Tuning a minibinder against alpha-ribazole phosphatase

The target is alpha-ribazole phosphatase from Flammeovirga: MEIYIARHTKVAIKKGICYGQSNVELASTFKKDITTVLTKLPTDVDIVFSSPLRRCTLLAEKLSTQYSTDNRLLECNFGDWELIAWNDIPRNQLDKWGNDFINQKPPNGEALKDINERVISFIEELIKYDVDKVVIITHATVLRIFHQHFNKYPLGKIFDLKVDYGEVIKVINTK

The starting design is a 65-residue minibinder: MSAEAVVPLMRIIFSAIDNDDPEANRLYDEMERLVARFEATDDEDERAAIKQELERVLQRLMERR

Here is the predicted structure of the unmutated complex.
Amino acid sequence: MEIYIARHTKVAIKKGICYGQSNVELASTFKKDITTVLTKLPTDVDIVFSSPLRRCTLLAEKLSTQYSTDNRLLECNFGDWELIAWNDIPRNQLDKWGNDFINQKPPNGEALKDINERVISFIEELIKYDVDKVVIITHATVLRIFHQHFNKYPLGKIFDLKVDYGEVIKVINTK
Amino acid sequence: MSAEAVVPLMRIIFSAIDNDDPEANRLYDEMERLVARFEATDDEDERAAIKQELERVLQRLMERR
């Protein structure tokens, strides 16, 4: 099984704002940006899955009329930090979280271990499909977890991978 | 914040910035150079100095608008 994982295109929110699972709009360039991402994806895709957030479904709609959404593909829930500038988040909260981001969570948010658990659950179900090509439309953290899972390196290293807007990676599940 | 914590936070913030932003790209490249220097040395004084530089780069990134 060939699995293509795409991060949504550029969003309209001001730079330096934490947005996580908040349903923010795409940039006004989104039609052009989506067209560019489509050139990186296969044309003969068997299944399309998407995060349910509009910034992901807008891309998924252009790839397939029969895509499925799954909540396990949502970005990190940043909780009380969402829609706050990173510079305005209390530094003591950022420090506590940053020193153990695997186990610590934003207030009312998710730890990386929680995100990993739901993404692994999705992957374990996905690999049971008898299909050749799958596209997953999702977010930066989820894309990093797919990359980590299939390349078998420690979870604490996932942020070593730079993930730009419209980034596409390919991983292969062999039986 | 430790040097190990600064890089994940910077990578998350960079994910929210357009990939054609020249200042953000420069700050990212500076972070990569600082991490490489940190990993290449066992000198406690040099490691402490690099941590301070990483904190400065992180603060600049968080102040971007």

Every structure and outcome here comes from computational prediction, and none has been confirmed by experiment.

Should the binder substitutions L9->F/S15->D/D18->M/N19->F be avoided? As a set, yes: predicted binding drops relative to the baseline, the best design so far, which for now is the starting sequence. In the binder's first helix, D15 turns a hydrogen bond with target R144 into a salt bridge, but F9 loses leucine's contact with target W86. In the following loop, M18 gives up a salt bridge to target K10, and F19 loses touch with target D164. These losses may outweigh the new charge pair, though the trial cannot apportion blame.

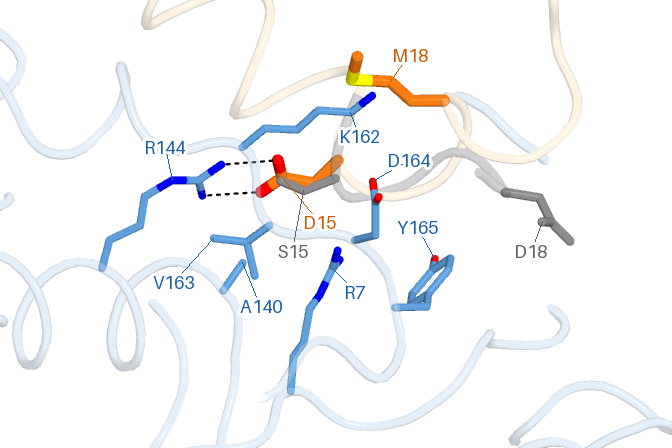
S15->D and D18->M near target R7, R144 and D164, with old side chains in gray, new ones in orange and target residues in blue. Dashes in these pictures mark polar contacts in a single prediction; the text goes by what most predictions agree on, which may be fewer bonds.

Does L9->A/R11->K/N19->S/E63->I hurt binding? Yes, predicted binding suffers badly, and the binder can no longer be placed reliably on the target. In the baseline, binder L9 rests against target W86, L94 and W97, while binder R11 hydrogen-bonds to the backbone of target F159 and D160. Alanine would remove much of that nonpolar surface, a plausible cause, although the other substitutions could contribute.

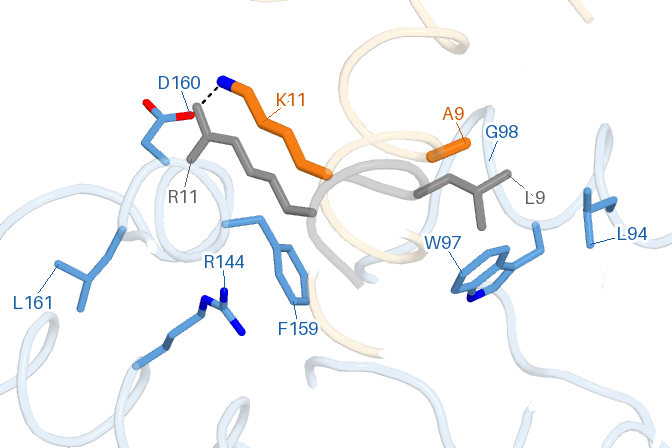
R11->K and L9->A, with target L94, W97, F159 and D160.

Is binding enhanced by R11->Q alone? No, it is predicted to be essentially unaltered, so the baseline stays. Glutamine keeps the packing and backbone hydrogen bond with target F159 but lets go of target D160. A positive charge seems dispensable here when a long polar side chain remains.

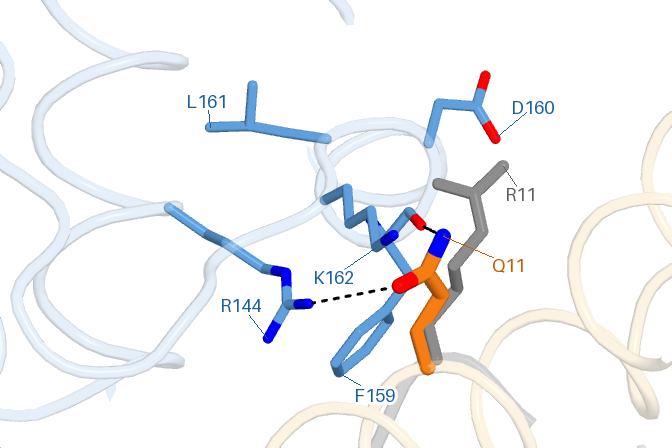
R11->Q beside target F159 and D160.

Does D21->H improve complementarity at the interface? No, modelled binding worsens. The binder's loop aspartate forms a salt bridge with target K15, whereas the mostly neutral histidine only grazes that lysine. The missing charge pair is the likeliest explanation, though binder S2 and P8 also lose contacts with target N99 and F159, respectively.

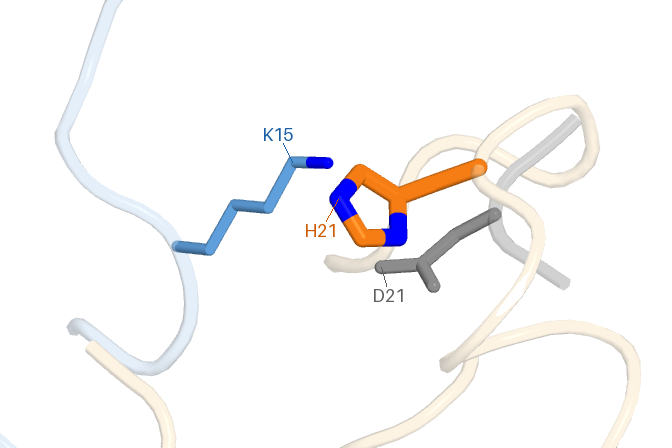
D21->H beside target K15.

Would Y28->E make the design bind any differently from the baseline? No, the prediction is about the same, and tyrosine stays. From the binder's second helix, Y28 lies against target K162, and glutamate replaces that packing with a salt bridge. Lysine offers both a hydrocarbon stem and a charged tip, and engaging either appears to serve equally well.

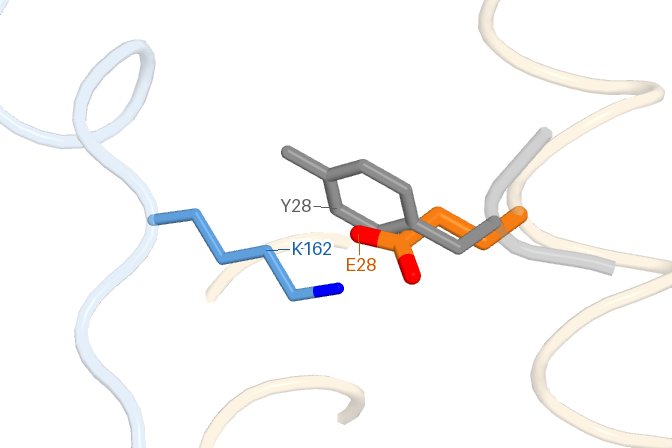
Y28->E beside target K162.

Is A5->F/I12->T/D21->E/E55->M likely to gain or lose affinity? It is predicted to lose a great deal, with no dependable bound structure to inspect. Binder I12 normally sits among target W86, W97 and F159, an aromatic patch that probably suits polar threonine poorly. Methionine also cannot reproduce the salt bridge from binder E55 to target R91, and F5 may crowd target G98. Any of these could matter.

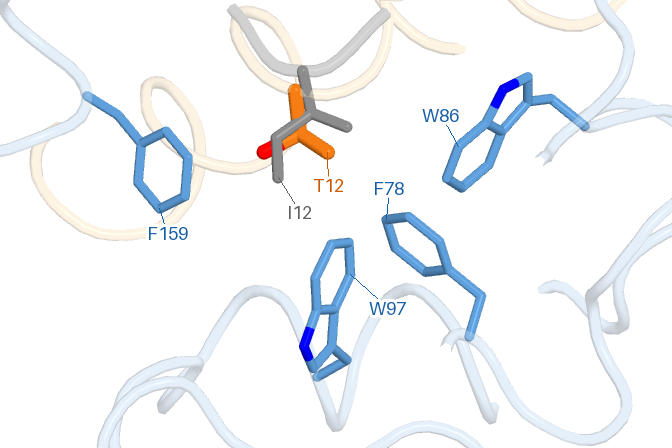
I12->T among target F78, W86, W97 and F159.

Should I13->V be avoided? Not necessarily; it is neutral in the prediction, though it is not carried forward. Valine is a carbon shorter than isoleucine yet still reaches target W86 from the first helix, which probably explains the tolerance.

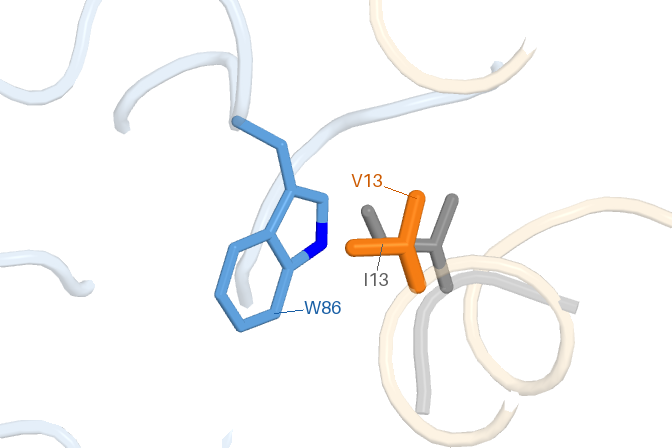
I13->V beside target W86.

Does A5->V hurt binding? No, the computed effect is essentially neutral, and the baseline is unchanged. Alanine, early in the first helix, touches target G98, and valine extends that contact to target N99. Losses nearby, including the backbone hydrogen bond from binder S2 to target N99, may cancel any benefit.

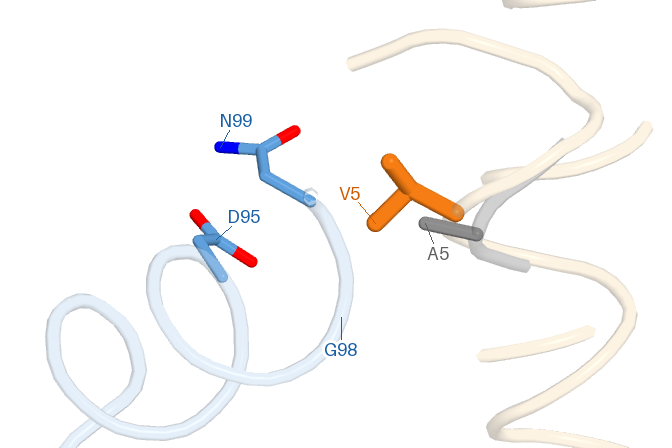
A5->V near target D95, G98 and N99.

Is binding enhanced by I13->Y? No, it is predicted to be diminished. Tyrosine keeps the contact with target W86 and adds target G16, so its own contacts do not explain the decline. Binder M1 and S2 lose their contacts with target L94 and N99, but the same happens in the neutral A5->V trial. Perhaps the ring is simply an awkward fit where smaller side chains sit comfortably.

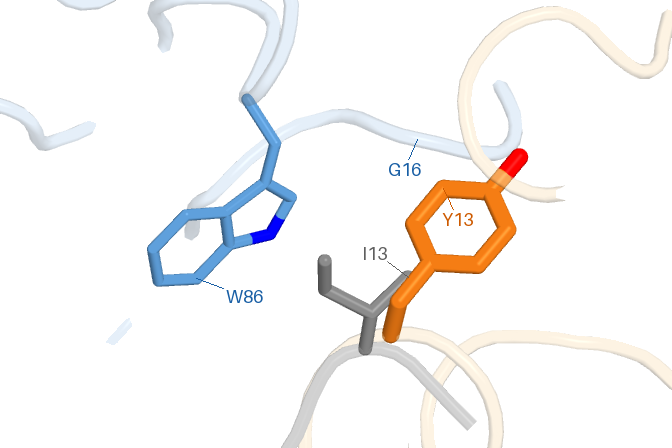
I13->Y with target G16 and W86.

Does I12->R/D18->N/N25->T/Y28->E make the two surfaces a better match? No, predicted binding worsens sharply, and the binder's placement becomes uncertain. Y28->E is neutral alone, and binder N25 only skims target K162, so suspicion falls on the others. Arginine at binder position 12 would push a charge into the aromatic patch, while asparagine at 18 removes the charge that pairs with target K10.

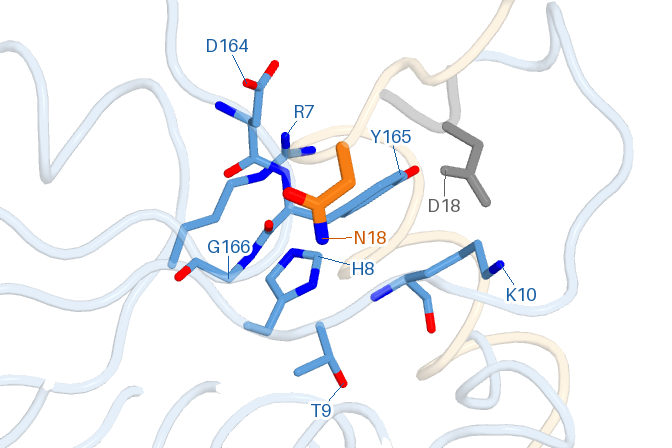
D18->N near target K10, D164 and Y165, with the variant laid onto the baseline's pose.

Would Y28->Q change how the design binds? No, its predicted binding is much the same, and it is not adopted. Glutamine rests against target K162 as tyrosine does. With aromatic, acidic and neutral polar residues all faring alike, this position looks permissive.

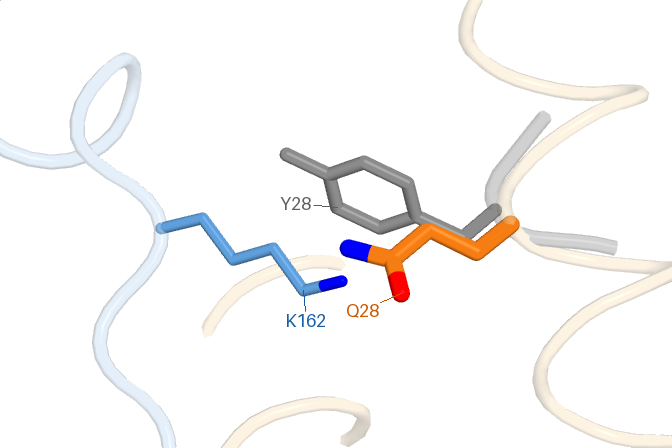
Y28->Q beside target K162.

Is A16->E likely to gain or lose affinity? Likely neither; predicted affinity holds, and the baseline stands. At the end of the first helix, alanine makes a backbone hydrogen bond to target Y165. Glutamate forms a salt bridge with target R7 and hydrogen bonds with target Y19 and Y165. The cost of stripping water from a carboxylate may offset this richer network.

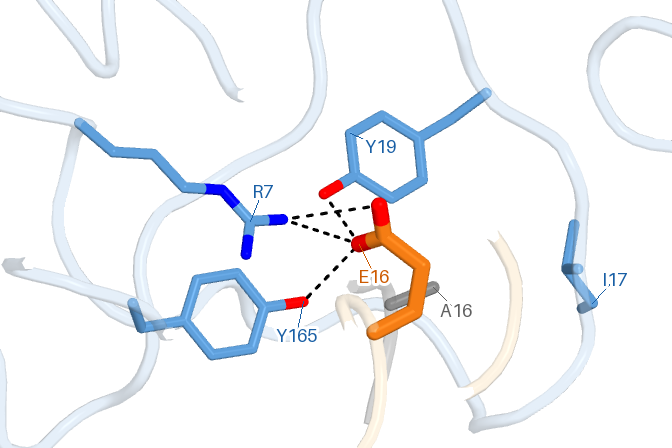
A16->E with target R7, Y19 and Y165.

Should P8->V be avoided? No, it boosts predicted binding and becomes the new baseline. Valine meets the same target residues as proline, F101 and F159, so new partners at this position do not account for the gain. It may fit those rings more snugly, or it may steady the first helix by supplying the backbone NH that proline lacks.

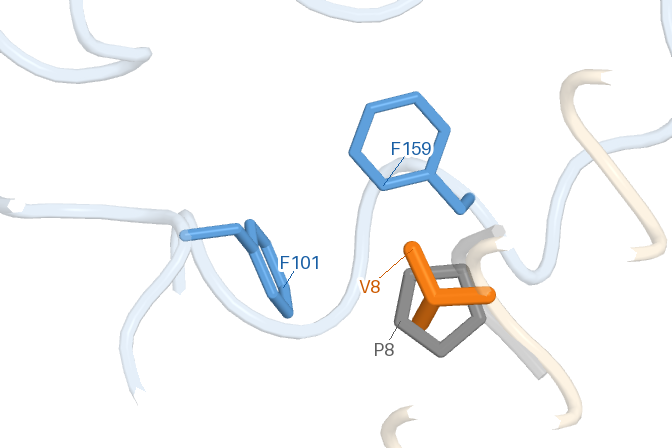
P8->V against target F101 and F159.

Does adding L58->Y hurt binding? No, it is predicted to help, and it joins V8 in the baseline. Leucine at this spot in the third helix has no consistent contact with the target, while tyrosine hydrogen-bonds to target N87. Its longer reach and polar tip may be the reason, although the binder's N terminus also picks up contacts with target R91, L94 and D95.

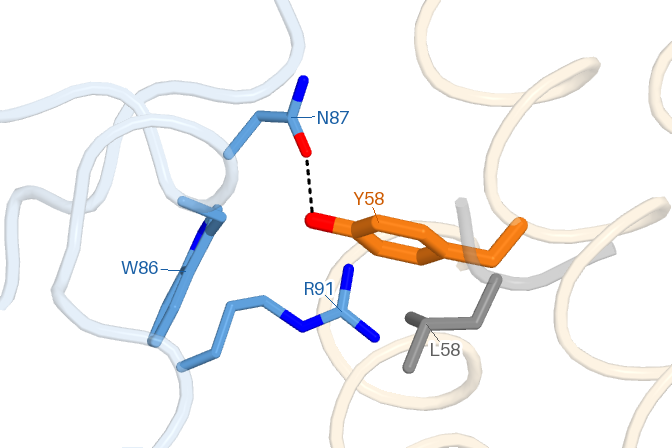
L58->Y near target W86, N87 and R91.

Is binding enhanced by S15->D/A16->G/I17->F/V35->M? Yes, it is enhanced in the prediction, and all four substitutions enter the baseline. Binder D15 keeps its backbone hydrogen bond to target R7 and trades serine's hydrogen bonds with target R144 and V163 for a salt bridge to R144. In the adjoining loop, binder F17 settles against target K15. Binder G16 makes only glancing contact, and M35, in the second helix, makes no lasting contact. The charge pair and new packing are plausible contributors, but neither is isolated, and S15->D also appears in the unfavorable first trial.

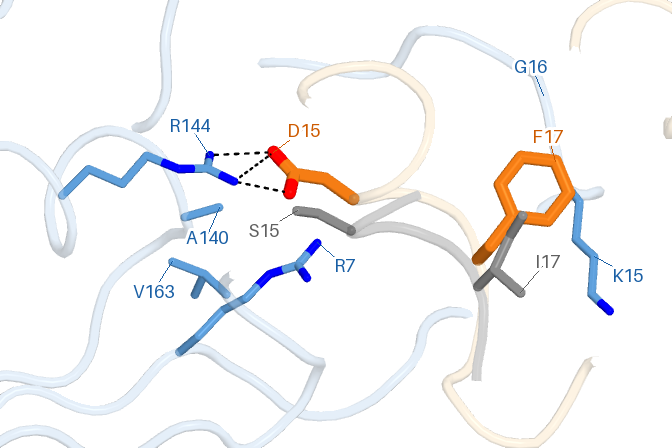
S15->D and I17->F with target R7, K15 and R144.

Does I12->V improve the fit to the target? No, modelled binding is about unchanged, so isoleucine stays. Valine no longer reaches target F101 but still contacts target W86, W97 and F159, which appears to be enough.

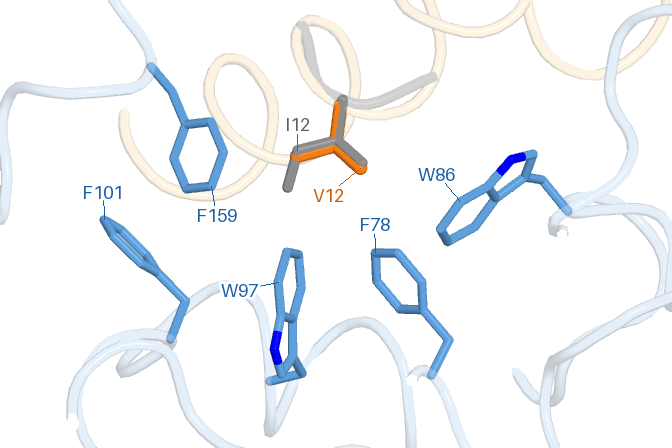
I12->V among target W86, W97, F101 and F159.

Would I12->L bind any differently from the baseline? Yes, it is predicted to bind far more weakly. Leucine remains in the aromatic patch, exchanging target F101 for F78, but salt bridges vanish between binder R11, D21 and R65 and target D160, K15 and D88, respectively. Isoleucine and valine branch at the beta carbon, whereas leucine branches one carbon farther out. That difference in shape may shift the binder enough to disturb distant contacts.

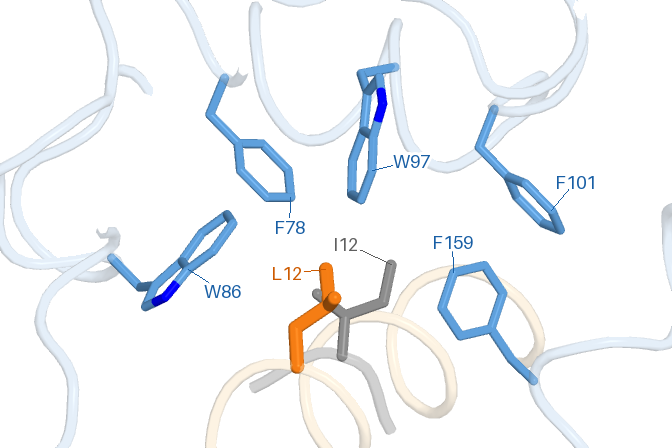
I12->L among target F78, W86, W97, F101 and F159.

Is M1->Y/I13->M/D18->Q/N19->K likely to gain or lose affinity? It is predicted to lose affinity and is not kept. Binder Y1 and M13 preserve the contacts with target D95 and W86, and binder K19 leans on target D164. However, binder Q18 touches target K10 without the former salt bridge, and binder L9 slips away from target W86. Both losses echo the first trial, which is suggestive, though again several substitutions arrive together.

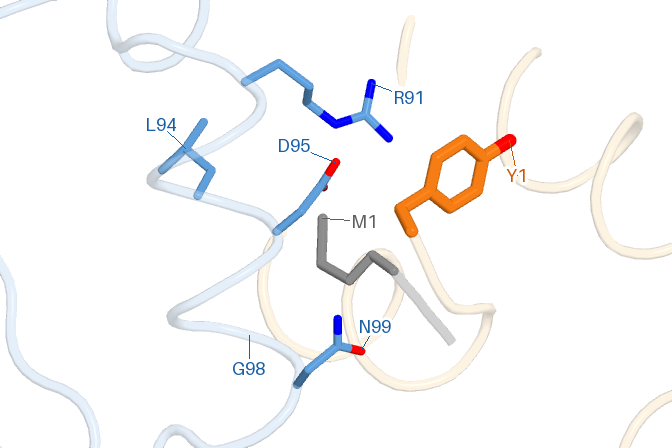
M1->Y near target R91, L94 and D95.

The best design overall carries P8->V/S15->D/A16->G/I17->F/V35->M/L58->Y. Its interface is modelled with confidence, and it is predicted to bind far better than the starting design.

Its sequence is: MSAEAVVVLMRIIFDGFDNDDPEANRLYDEMERLMARFEATDDEDERAAIKQELERVYQRLMERR

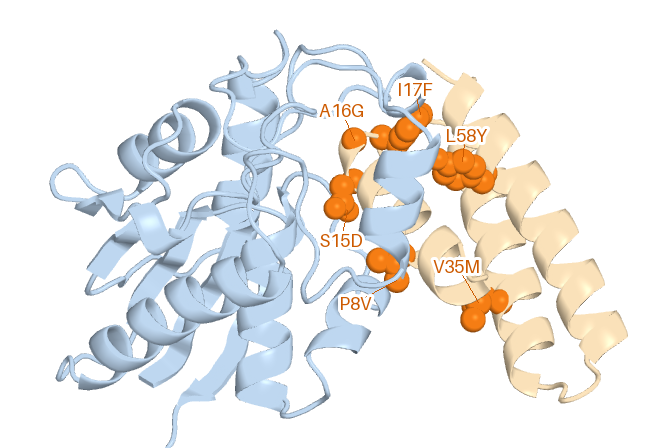
The whole final complex, with the target in pale blue, the binder in pale orange and the side chains that differ from the start as orange spheres.

For this target, the predictions favor a first helix whose nonpolar face fits closely against target W86, L94, W97, F101 and F159. Binder V8, L9, I12 and I13 supply that face, with valine preferred to proline at 8. Isoleucine or valine suits both 12 and 13. Leucine at 12 and tyrosine at 13 are best avoided, and combinations that put threonine or arginine at 12, or alanine at 9, fare very poorly.

Around that core, the predictions favor acidic binder residues facing the target's basic ones: D15 with R144, D18 with K10, D21 with K15 and E55 with R91. Only D21 is supported by a single-substitution trial, but every combination that removes the charge at 18 or 55 does worse. Tyrosine is preferred to leucine at binder position 58, although its hydrogen bond to target N87 is not among the final model's steady contacts, and binder D15, G16, F17 and M35 are supported only as a group. There is more freedom at binder positions 5, 11 and 28, where the single substitutions tried leave predicted binding about where it is.